Researcher: A glutamate, flanked by both acidic and basic antibody side chains, stands out in this site on a Flavobacteriaceae RelE/ParE family toxin.

The target is: MEINFTTSANISFEDEIEFILRKWNLDEVEKFMNLVDDFVNNLSKNPYLGKKSNKRAIRVFVISKQTTVIYKVFDDINRIDVLYFWNNKRNPKDLKKYII

The starting antibody Fv is: VH: EVKLHQSGAELVNPGASVKISCKAPGYNYTAYLLEWVKQRPGHGLEWIGEILSVFQVANYNEKFKDKATFTADTSSNTAYMQLSSLTSDDSAVYYCAKVPRFYWGQGTTVTVSS VL: DIELTQSPSSMYASLGERVTITCKASQDISNDLNWFQQKPGKSPKTLIYHSSKLKDGVPSRFSGSGSGQDYSLIISSLEFEDMGIYYCLQRYKYPRTFGGGTKLELK

The two are predicted to dock like this:
């Protein structure tokens, strides 16, 4: 399947990178980027890797202790949109806005 | 296979500067970590340093901190390394590589005339 | 800087032979070691990352093992296209450092 990063996904991805840079260092950014790359590669082969949400076709996958990825599967056009990189330290009630 | 595209070979005079480009093919996302590597006969491979494409954060090998300068243009997915004050010791093949998973560029040969 | 010592510096081997190339680090690098192949006139090609993880598209005859200071690249059955120079790279500490290389030639 084709993988597409939305504008929100790219912005939130960069926000997670900036958070890791401030809290730790560039080495930890590299590790995070390896996890994201592994996820994208696996997702193209298995679109249903993440857990279902209450919103139709929206799934979530925990990348690390710090980050959850929200994505949408478009079976009819053979495409996956990565929608958002969620920071797990945020209020979980705010996550429901993206998945319910 | 994903492959980075580097600028062409350079023949330059001692004391000059050169700027090598490295274009990543269109990825699904804009942030990447790019490394630069030097290869000379008899000296193997040397890690010059790395740059994160966003925030312009770079980490240099101390050996090259006064020689190499990294920049990145996220709008064009292109990174650059400038080598300054060139000497014959700078004659080498220079590679870029994308981290993670180490996708390599084809290399750029720099020849400093003596 | 972390020093990586590759052994042997060069070797000859026959088609179908099991080949082992070693990389010894000057300190524990916690499996943060990559293996690359470089053919004459070509850029390096990644084989193994994180000591033992095979990069997608690399033939399954390649494998990596090791821990601490001692790491190995194994080719289970040598093929003609496996000729070249093999390098290890540690990413545990800055600066990142490469081994000196192992030249693999066919008999």
């Amino acid at each position: 399947m084709e993988i597409n990063f939305t504008t929100s996904a790219n912005i939130s991805f960069e926000d997670e990178i900036e958070f890791i840079l401030r809290k730790w260092n560039l080495d930890e950014v590299e590790k995070f980027m390896n996890l994201v790359d592994d996820f994208v590669n696996n997702l193209s082969k298995n679109p249903y890797l993440g857990k279902k949400s209450n919103k139709r076709a929206i799934r979530v996958f925990v990348i690390s202790k710090q980050t959850t990825v929200i994505y949408k599967v478009f079976d009819d056009i053979n495409r996956i949109d990565v929608l958002y990189f969620w920071n797990n330290k945020r209020n979980p009630k705010d996550l429901k806005k993206y998945i319910i | 296979e994903v492959k980075l595209h580097q600028s062409g070979a350079e023949l330059v005079n001692p004391g000059a500067s050169v700027k090598i480009s490295c274009k990543a093919p269109g990825y699904n996302y804009t942030a990447y970590l790019l490394e630069w590597v030097k290869q000379r006969p008899g000296h193997g491979l040397e890690w010059i340093g790395e740059i994160l494409s966003v925030f312009q954060v770079a980490n240099y090998n101390e050996k090259f901190k006064d020689k190499a300068t990294f920049t990145a243009d996220t709008s064009s997915n292109t990174a650059y390394m400038q080598l300054s004050s060139l000497t014959s010791d700078d004659s080498a093949v220079y590679y870029c590589a994308k981290v993670p998973r180490f996708y390599w560029g084809q290399g750029t040969t720099v020849t400093v005339s003596s | 800087d972390i020093e990586l010592t590759q052994s042997p510096s060069s070797m000859y081997a026959s088609l179908g032979e099991r080949v082992t190339i070693t990389c010894k680090a000057s300190q524990d690098i916690s499996n943060d070691l990559n293996w690359f192949q470089q053919k004459p006139g070509k850029s390096p090609k990644t084989l193994i990352y994180h000591s033992s993880k095979l990069k997608d598209g690399v033939p399954s005859r390649f494998s990596g093992s090791g821990s601490g200071q001692d790491y190995s690249l194994i080719i289970s059955s040598l093929e003609f296209e496996d000729m070249g120079i093999y390098y290890c790279l540690q990413r545990y500490k800055y600066p990142r450092t490469f081994g000196g290389g192992t030249k693999l030639e066919l008999k």

Modeller: That is Glu30. Numbering is sequential along each chain; I mark antibody residues heavy or light, and the rest are the target's. Every structure and every verdict on binding here is computed, not measured.

Researcher: Take heavy valine 54 to leucine. Does binding drop?

Modeller: Yes, predicted binding drops. Either side chain rests against Glu14, but heavy Thr30 loses its backbone hydrogen bond to Asn10 and heavy Leu52 leaves Met33. The extra length may displace neighbouring residues. The start remains our reference, the best design so far.

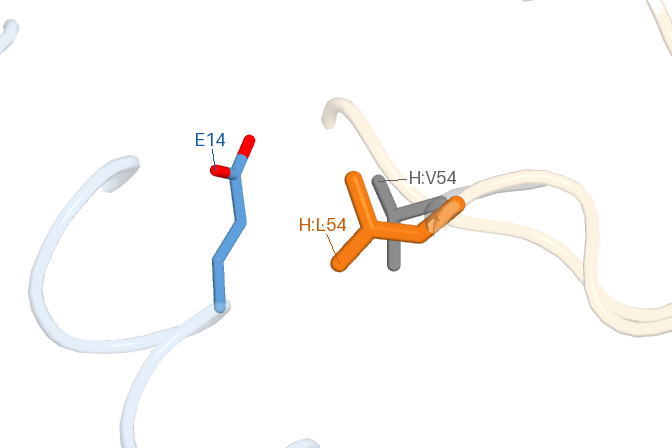
Heavy valine 54 to leucine beside Glu14, with the old side chain gray, the new orange and the target blue. The close-ups each come from a single predicted structure, whose polar contacts are dashed; the discussion ignores those that don't recur across predictions.

Researcher: Is binding preserved with heavy asparagine 28 to isoleucine?

Modeller: Preserved and improved, by prediction. This CDR-H1 position trades a hydrogen bond to Ile3's backbone for packing against Ile3 and Asn4, keeping Phe5. A nonpolar side chain seems to suit that strand, although salt bridges to Asp38 and Lys45 disappear elsewhere. This becomes the reference.

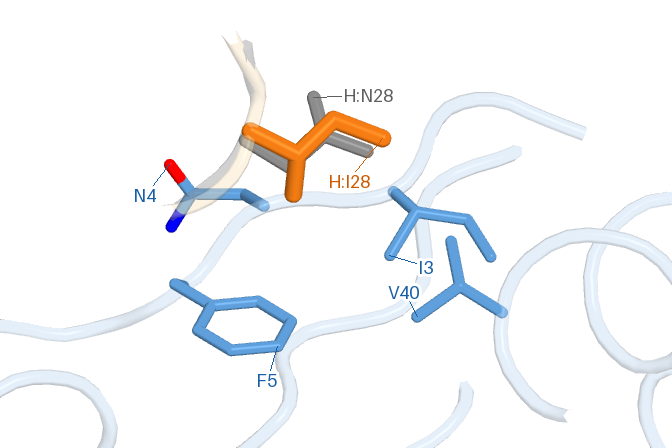
Heavy asparagine 28 to isoleucine, with Ile3, Asn4, Phe5 and Val40.

Researcher: Should we expect improvement from heavy leucine 33 to tyrosine, heavy phenylalanine 55 to glycine and light arginine 91 to methionine?

Modeller: No, expect a steep decline. No reliable bound arrangement emerges. Glycine removes the ring covering Glu14, Ile17 and Glu18, methionine cannot form arginine's salt bridge to Glu30, and tyrosine adds bulk beside Leu26. Any could contribute.

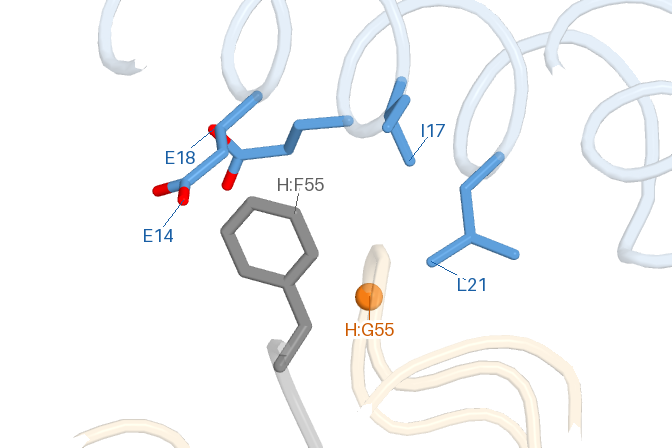
Heavy phenylalanine 55 to glycine, overlaid on the earlier pose beside Glu14, Ile17, Glu18 and Leu21.

Researcher: Do heavy phenylalanine 55 to aspartate, heavy valine 99 to phenylalanine and light arginine 96 to valine compromise recognition?

Modeller: Yes, predicted recognition suffers badly. Heavy Asp55 replaces aromatic packing with negative charge near Glu18, and light Val96 forfeits salt bridges to Asp27 and Glu30. Both seem ill suited to this acidic surface, though heavy Phe99 adds contact with Asn34.

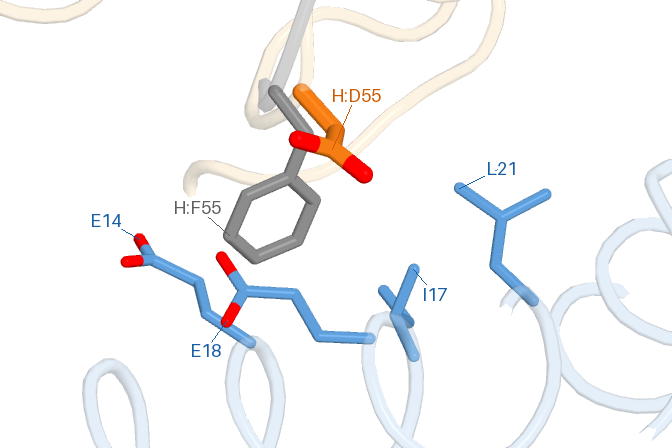
Heavy phenylalanine 55 to aspartate, with Glu14, Ile17, Glu18 and Leu21.

Researcher: Do heavy tyrosine 29 to tryptophan, heavy serine 53 to asparagine and light aspartate 32 to asparagine give better affinity than the reference?

Modeller: Yes, better predicted affinity. Heavy Trp29 keeps Phe5 and Phe13 and exchanges a hydrogen bond to Asp37 for packing against Val36, Asp37 and Val40. The larger ring plausibly fills this hydrophobic patch better. Neither other position contacts the target steadily, before or after, but their contributions cannot be separated. All three enter the reference.

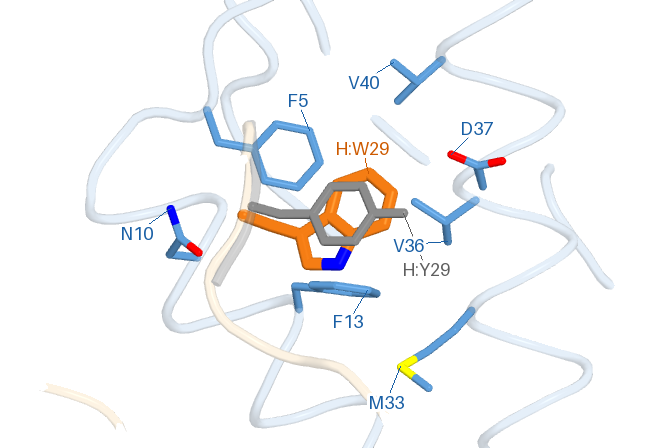
Heavy tyrosine 29 to tryptophan among Phe5, Phe13, Val36, Asp37 and Val40.

Researcher: Does light asparagine 31 to lysine do anything to binding?

Modeller: Not really, it is predicted to be neutral. Neither residue holds a target contact, so the added charge probably finds no partner. The reference stays.

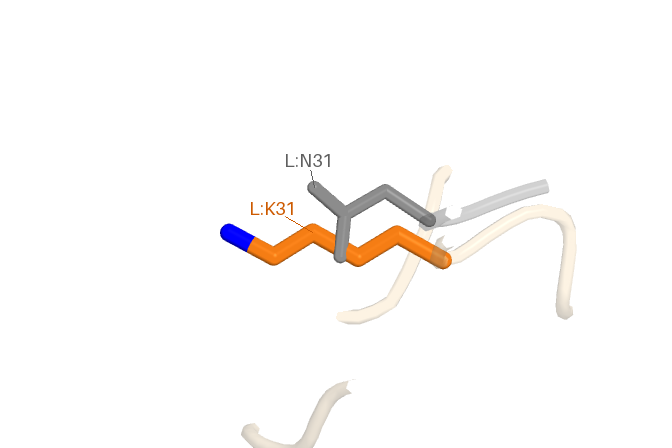
Light asparagine 31 to lysine, with no target residue nearby.

Researcher: Consider heavy leucine 52 to methionine, heavy phenylalanine 55 to tyrosine and light tyrosine 94 to arginine. Does binding fall?

Modeller: Yes, modelled binding falls sharply. Heavy Met52 swaps Val29 for Ile17, heavy Tyr55 hydrogen-bonds to Glu14's backbone, and light Arg94 turns packing against Asp27 into a salt bridge. These reasonable-looking contacts don't explain the loss.

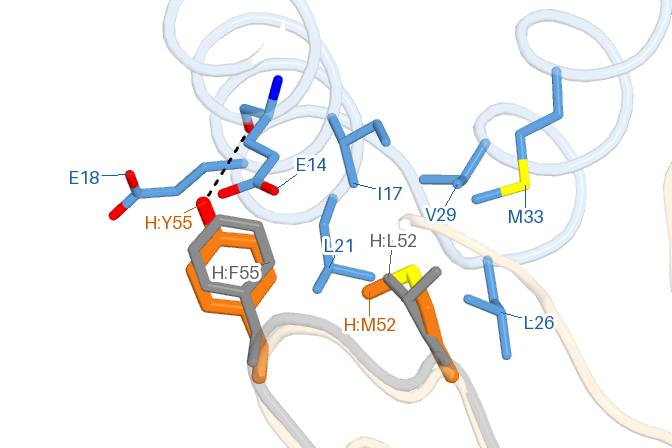
Heavy leucine 52 to methionine and phenylalanine 55 to tyrosine, with Glu14, Ile17, Leu21 and Val29.

Researcher: Is binding preserved with heavy valine 54 to histidine?

Modeller: No, predicted binding is reduced. Histidine keeps the Glu14 packing and adds a hydrogen bond there, but others to Asn10 and Asp37 vanish elsewhere. As with leucine, a larger residue may unsettle its surroundings.

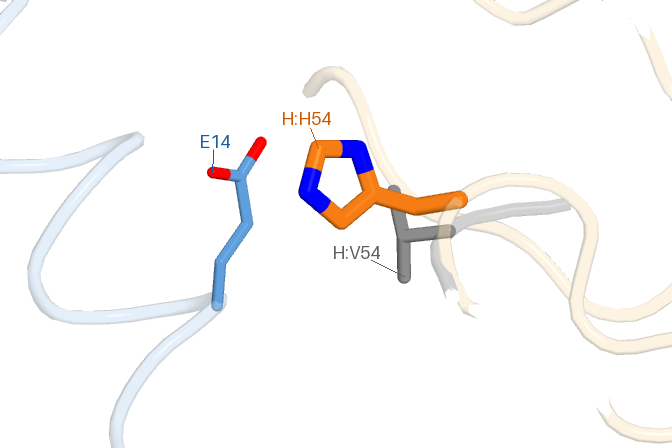
Heavy valine 54 to histidine beside Glu14.

Researcher: Would heavy valine 99 to asparagine improve the binder?

Modeller: No, expect no meaningful difference. Packing against Glu30 becomes a hydrogen bond, perhaps an even trade for this CDR-H3 position. The reference keeps valine.

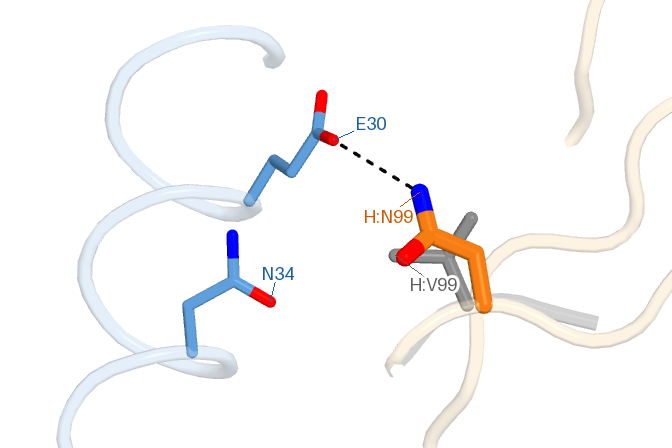
Heavy valine 99 to asparagine, with Glu30 and Asn34.

Researcher: Does heavy tyrosine 32 to tryptophan compromise recognition?

Modeller: No, predicted recognition is unaffected. Both rings only graze Met33, so the larger one apparently has little to gain. Tyrosine stays.

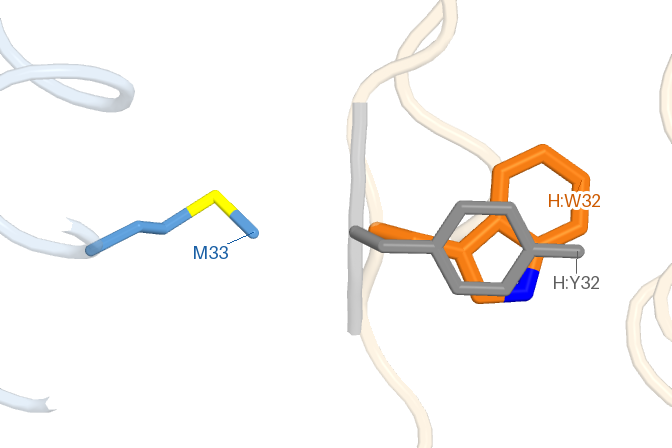
Heavy tyrosine 32 to tryptophan near Met33.

Researcher: Does heavy leucine 33 to tyrosine, alone, beat the reference's affinity?

Modeller: No, computed affinity is far poorer. Tyrosine still meets Leu26, Glu30 and Met33, but heavy Val99 loses Glu30 and heavy Tyr27 loses its hydrogen bond to Asp37. The ring may be too bulky for this spot.

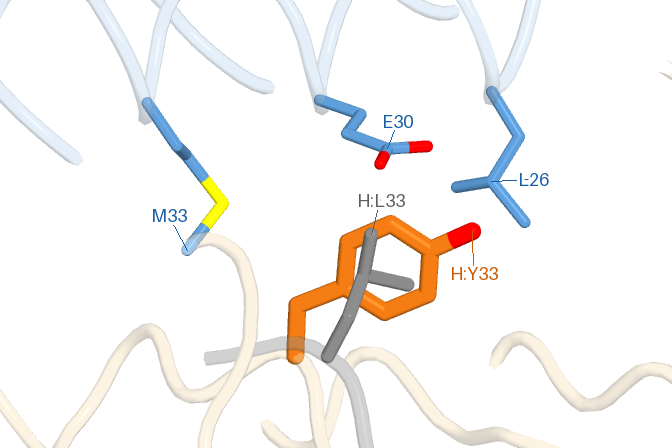
Heavy leucine 33 to tyrosine, with Leu26, Glu30 and Met33.

Researcher: Do heavy tyrosine 32 to lysine, heavy leucine 33 to tyrosine and heavy phenylalanine 55 to proline affect binding?

Modeller: Yes, they greatly weaken predicted binding. The complex is too uncertain to read contacts from. Heavy Tyr33 is already costly alone, and proline removes the aromatic cover over Ile17 and Leu21 while constraining the loop.

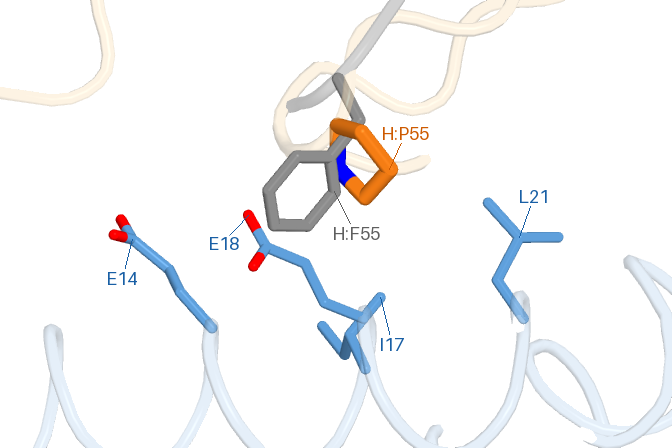
Heavy phenylalanine 55 to proline, with Glu14, Ile17, Glu18 and Leu21.

Researcher: Judge heavy tyrosine 32 to isoleucine. Does binding drop?

Modeller: Yes, it is predicted to drop. Isoleucine also just brushes Met33, while contacts shift elsewhere: heavy Leu52 loses Val29, heavy Val99 loses Glu30, and heavy Pro100 trades Asp37 for Asn34. Since tryptophan is tolerated, an aromatic ring here may support the loops.

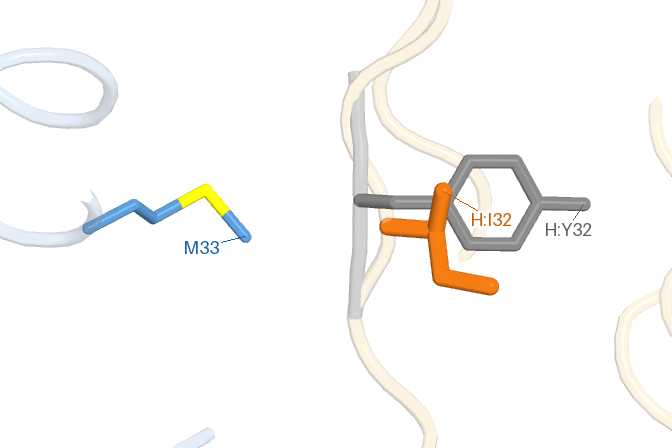
Heavy tyrosine 32 to isoleucine near Met33.

Researcher: Is binding preserved with heavy alanine 31 to proline, heavy tyrosine 32 to valine and heavy leucine 52 to glutamate?

Modeller: No, modelled binding is reduced. Heavy Pro31 sits more snugly against Phe13, Glu14 and Ile17, and heavy Val32 still skims Met33, but heavy Glu52 gives up Leu21, Val29 and Met33 while gaining Ile17. Charge in a hydrophobic patch and the missing ring are both plausible causes.

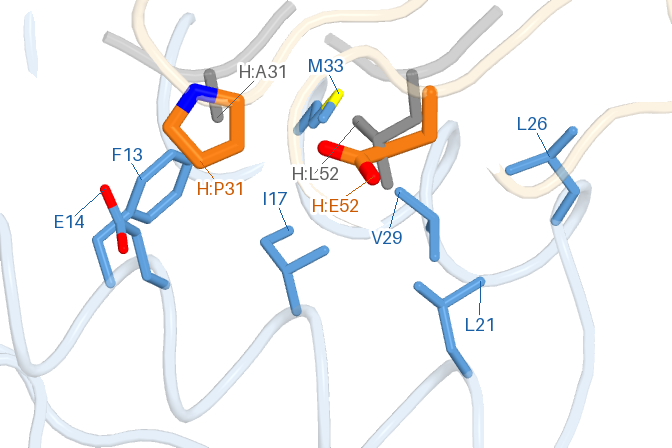
Heavy leucine 52 to glutamate and alanine 31 to proline, with Phe13, Ile17, Leu21, Leu26 and Met33.

Researcher: Should we expect improvement from heavy tyrosine 27 to leucine, heavy valine 57 to isoleucine and light tyrosine 94 to aspartate?

Modeller: No, expect a large decline. Heavy Leu27 cannot keep the hydrogen bond to Asp37, heavy Ile57 holds Leu21 but loses Leu26, and light Asp94 loses contact with Asp27, possibly through repulsion. Their shares are unclear.

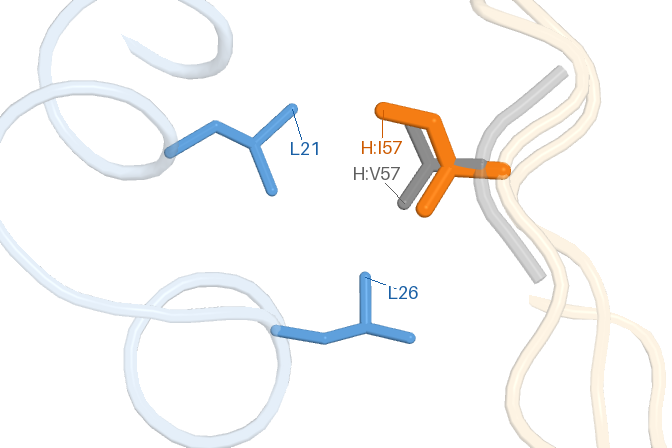
Heavy valine 57 to isoleucine, with Leu21 and Leu26.

Researcher: Do heavy isoleucine 28 to valine, heavy proline 100 to leucine and light tyrosine 92 to aspartate compromise recognition?

Modeller: Yes, predicted recognition is compromised. The shorter heavy Val28 loses Ile3 and Phe5, heavy Leu100 exchanges Asp37 for Asn34, and light Asp92 loses a glancing contact with Asp27. Losing the strand may matter, but no change is isolated.

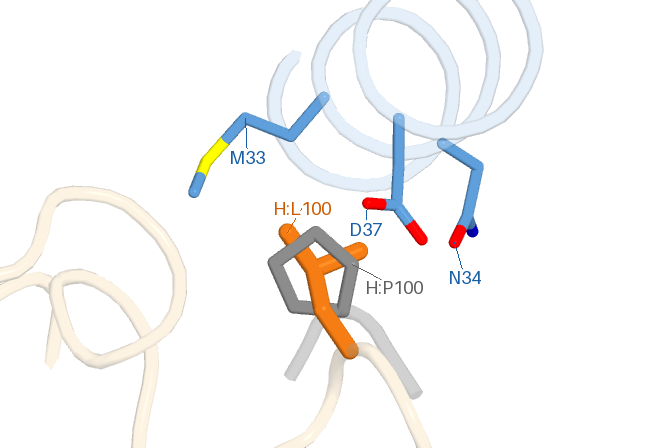
Heavy proline 100 to leucine, with Met33, Asn34 and Asp37.

Researcher: Which design is best overall?

Modeller: The one carrying heavy Ile28, heavy Trp29, heavy Asn53 and light Asn32. It is predicted to bind far better than the start, with a confidently modelled interface.

Its sequence is: VH: EVKLHQSGAELVNPGASVKISCKAPGYIWTAYLLEWVKQRPGHGLEWIGEILNVFQVANYNEKFKDKATFTADTSSNTAYMQLSSLTSDDSAVYYCAKVPRFYWGQGTTVTVSS VL: DIELTQSPSSMYASLGERVTITCKASQDISNNLNWFQQKPGKSPKTLIYHSSKLKDGVPSRFSGSGSGQDYSLIISSLEFEDMGIYYCLQRYKYPRTFGGGTKLELK

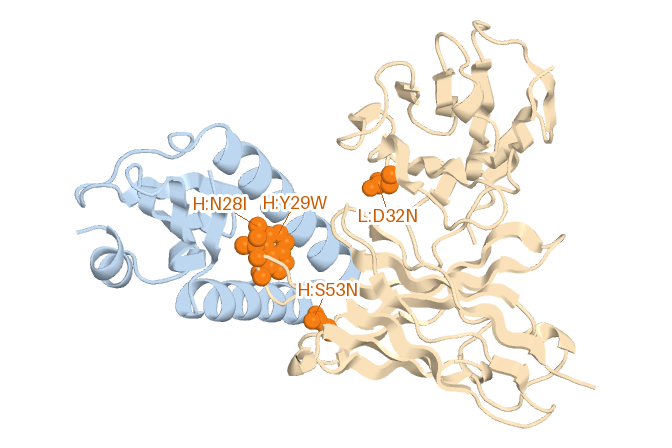
The final complex, with the target pale blue, the binder pale orange and changed side chains as orange spheres.

Researcher: What does this target want from a binder?

Modeller: The predictions favor hydrophobic packing bordered by partners for the target's acids. Heavy Ile28 covers Ile3 and Phe5, and the broad ring of heavy Trp29 spans Phe5, Phe13, Val36 and Val40. Leucines at heavy 33 and 52, with heavy Phe55 and heavy Val57, cover the patch around Ile17, Leu21, Leu26 and Met33. Light Arg91 and light Arg96 pair with Glu30, the latter also with Asp27, while heavy Tyr27 and heavy Arg101 engage Asp37. Many of these preferences rest on contacts or grouped changes only.

Single changes argue for compact valine at heavy 54, an aromatic ring at heavy 32, and no tyrosine at heavy 33. The predictions also disfavor designs that strip away packing or put new acidic side chains against this already acidic face.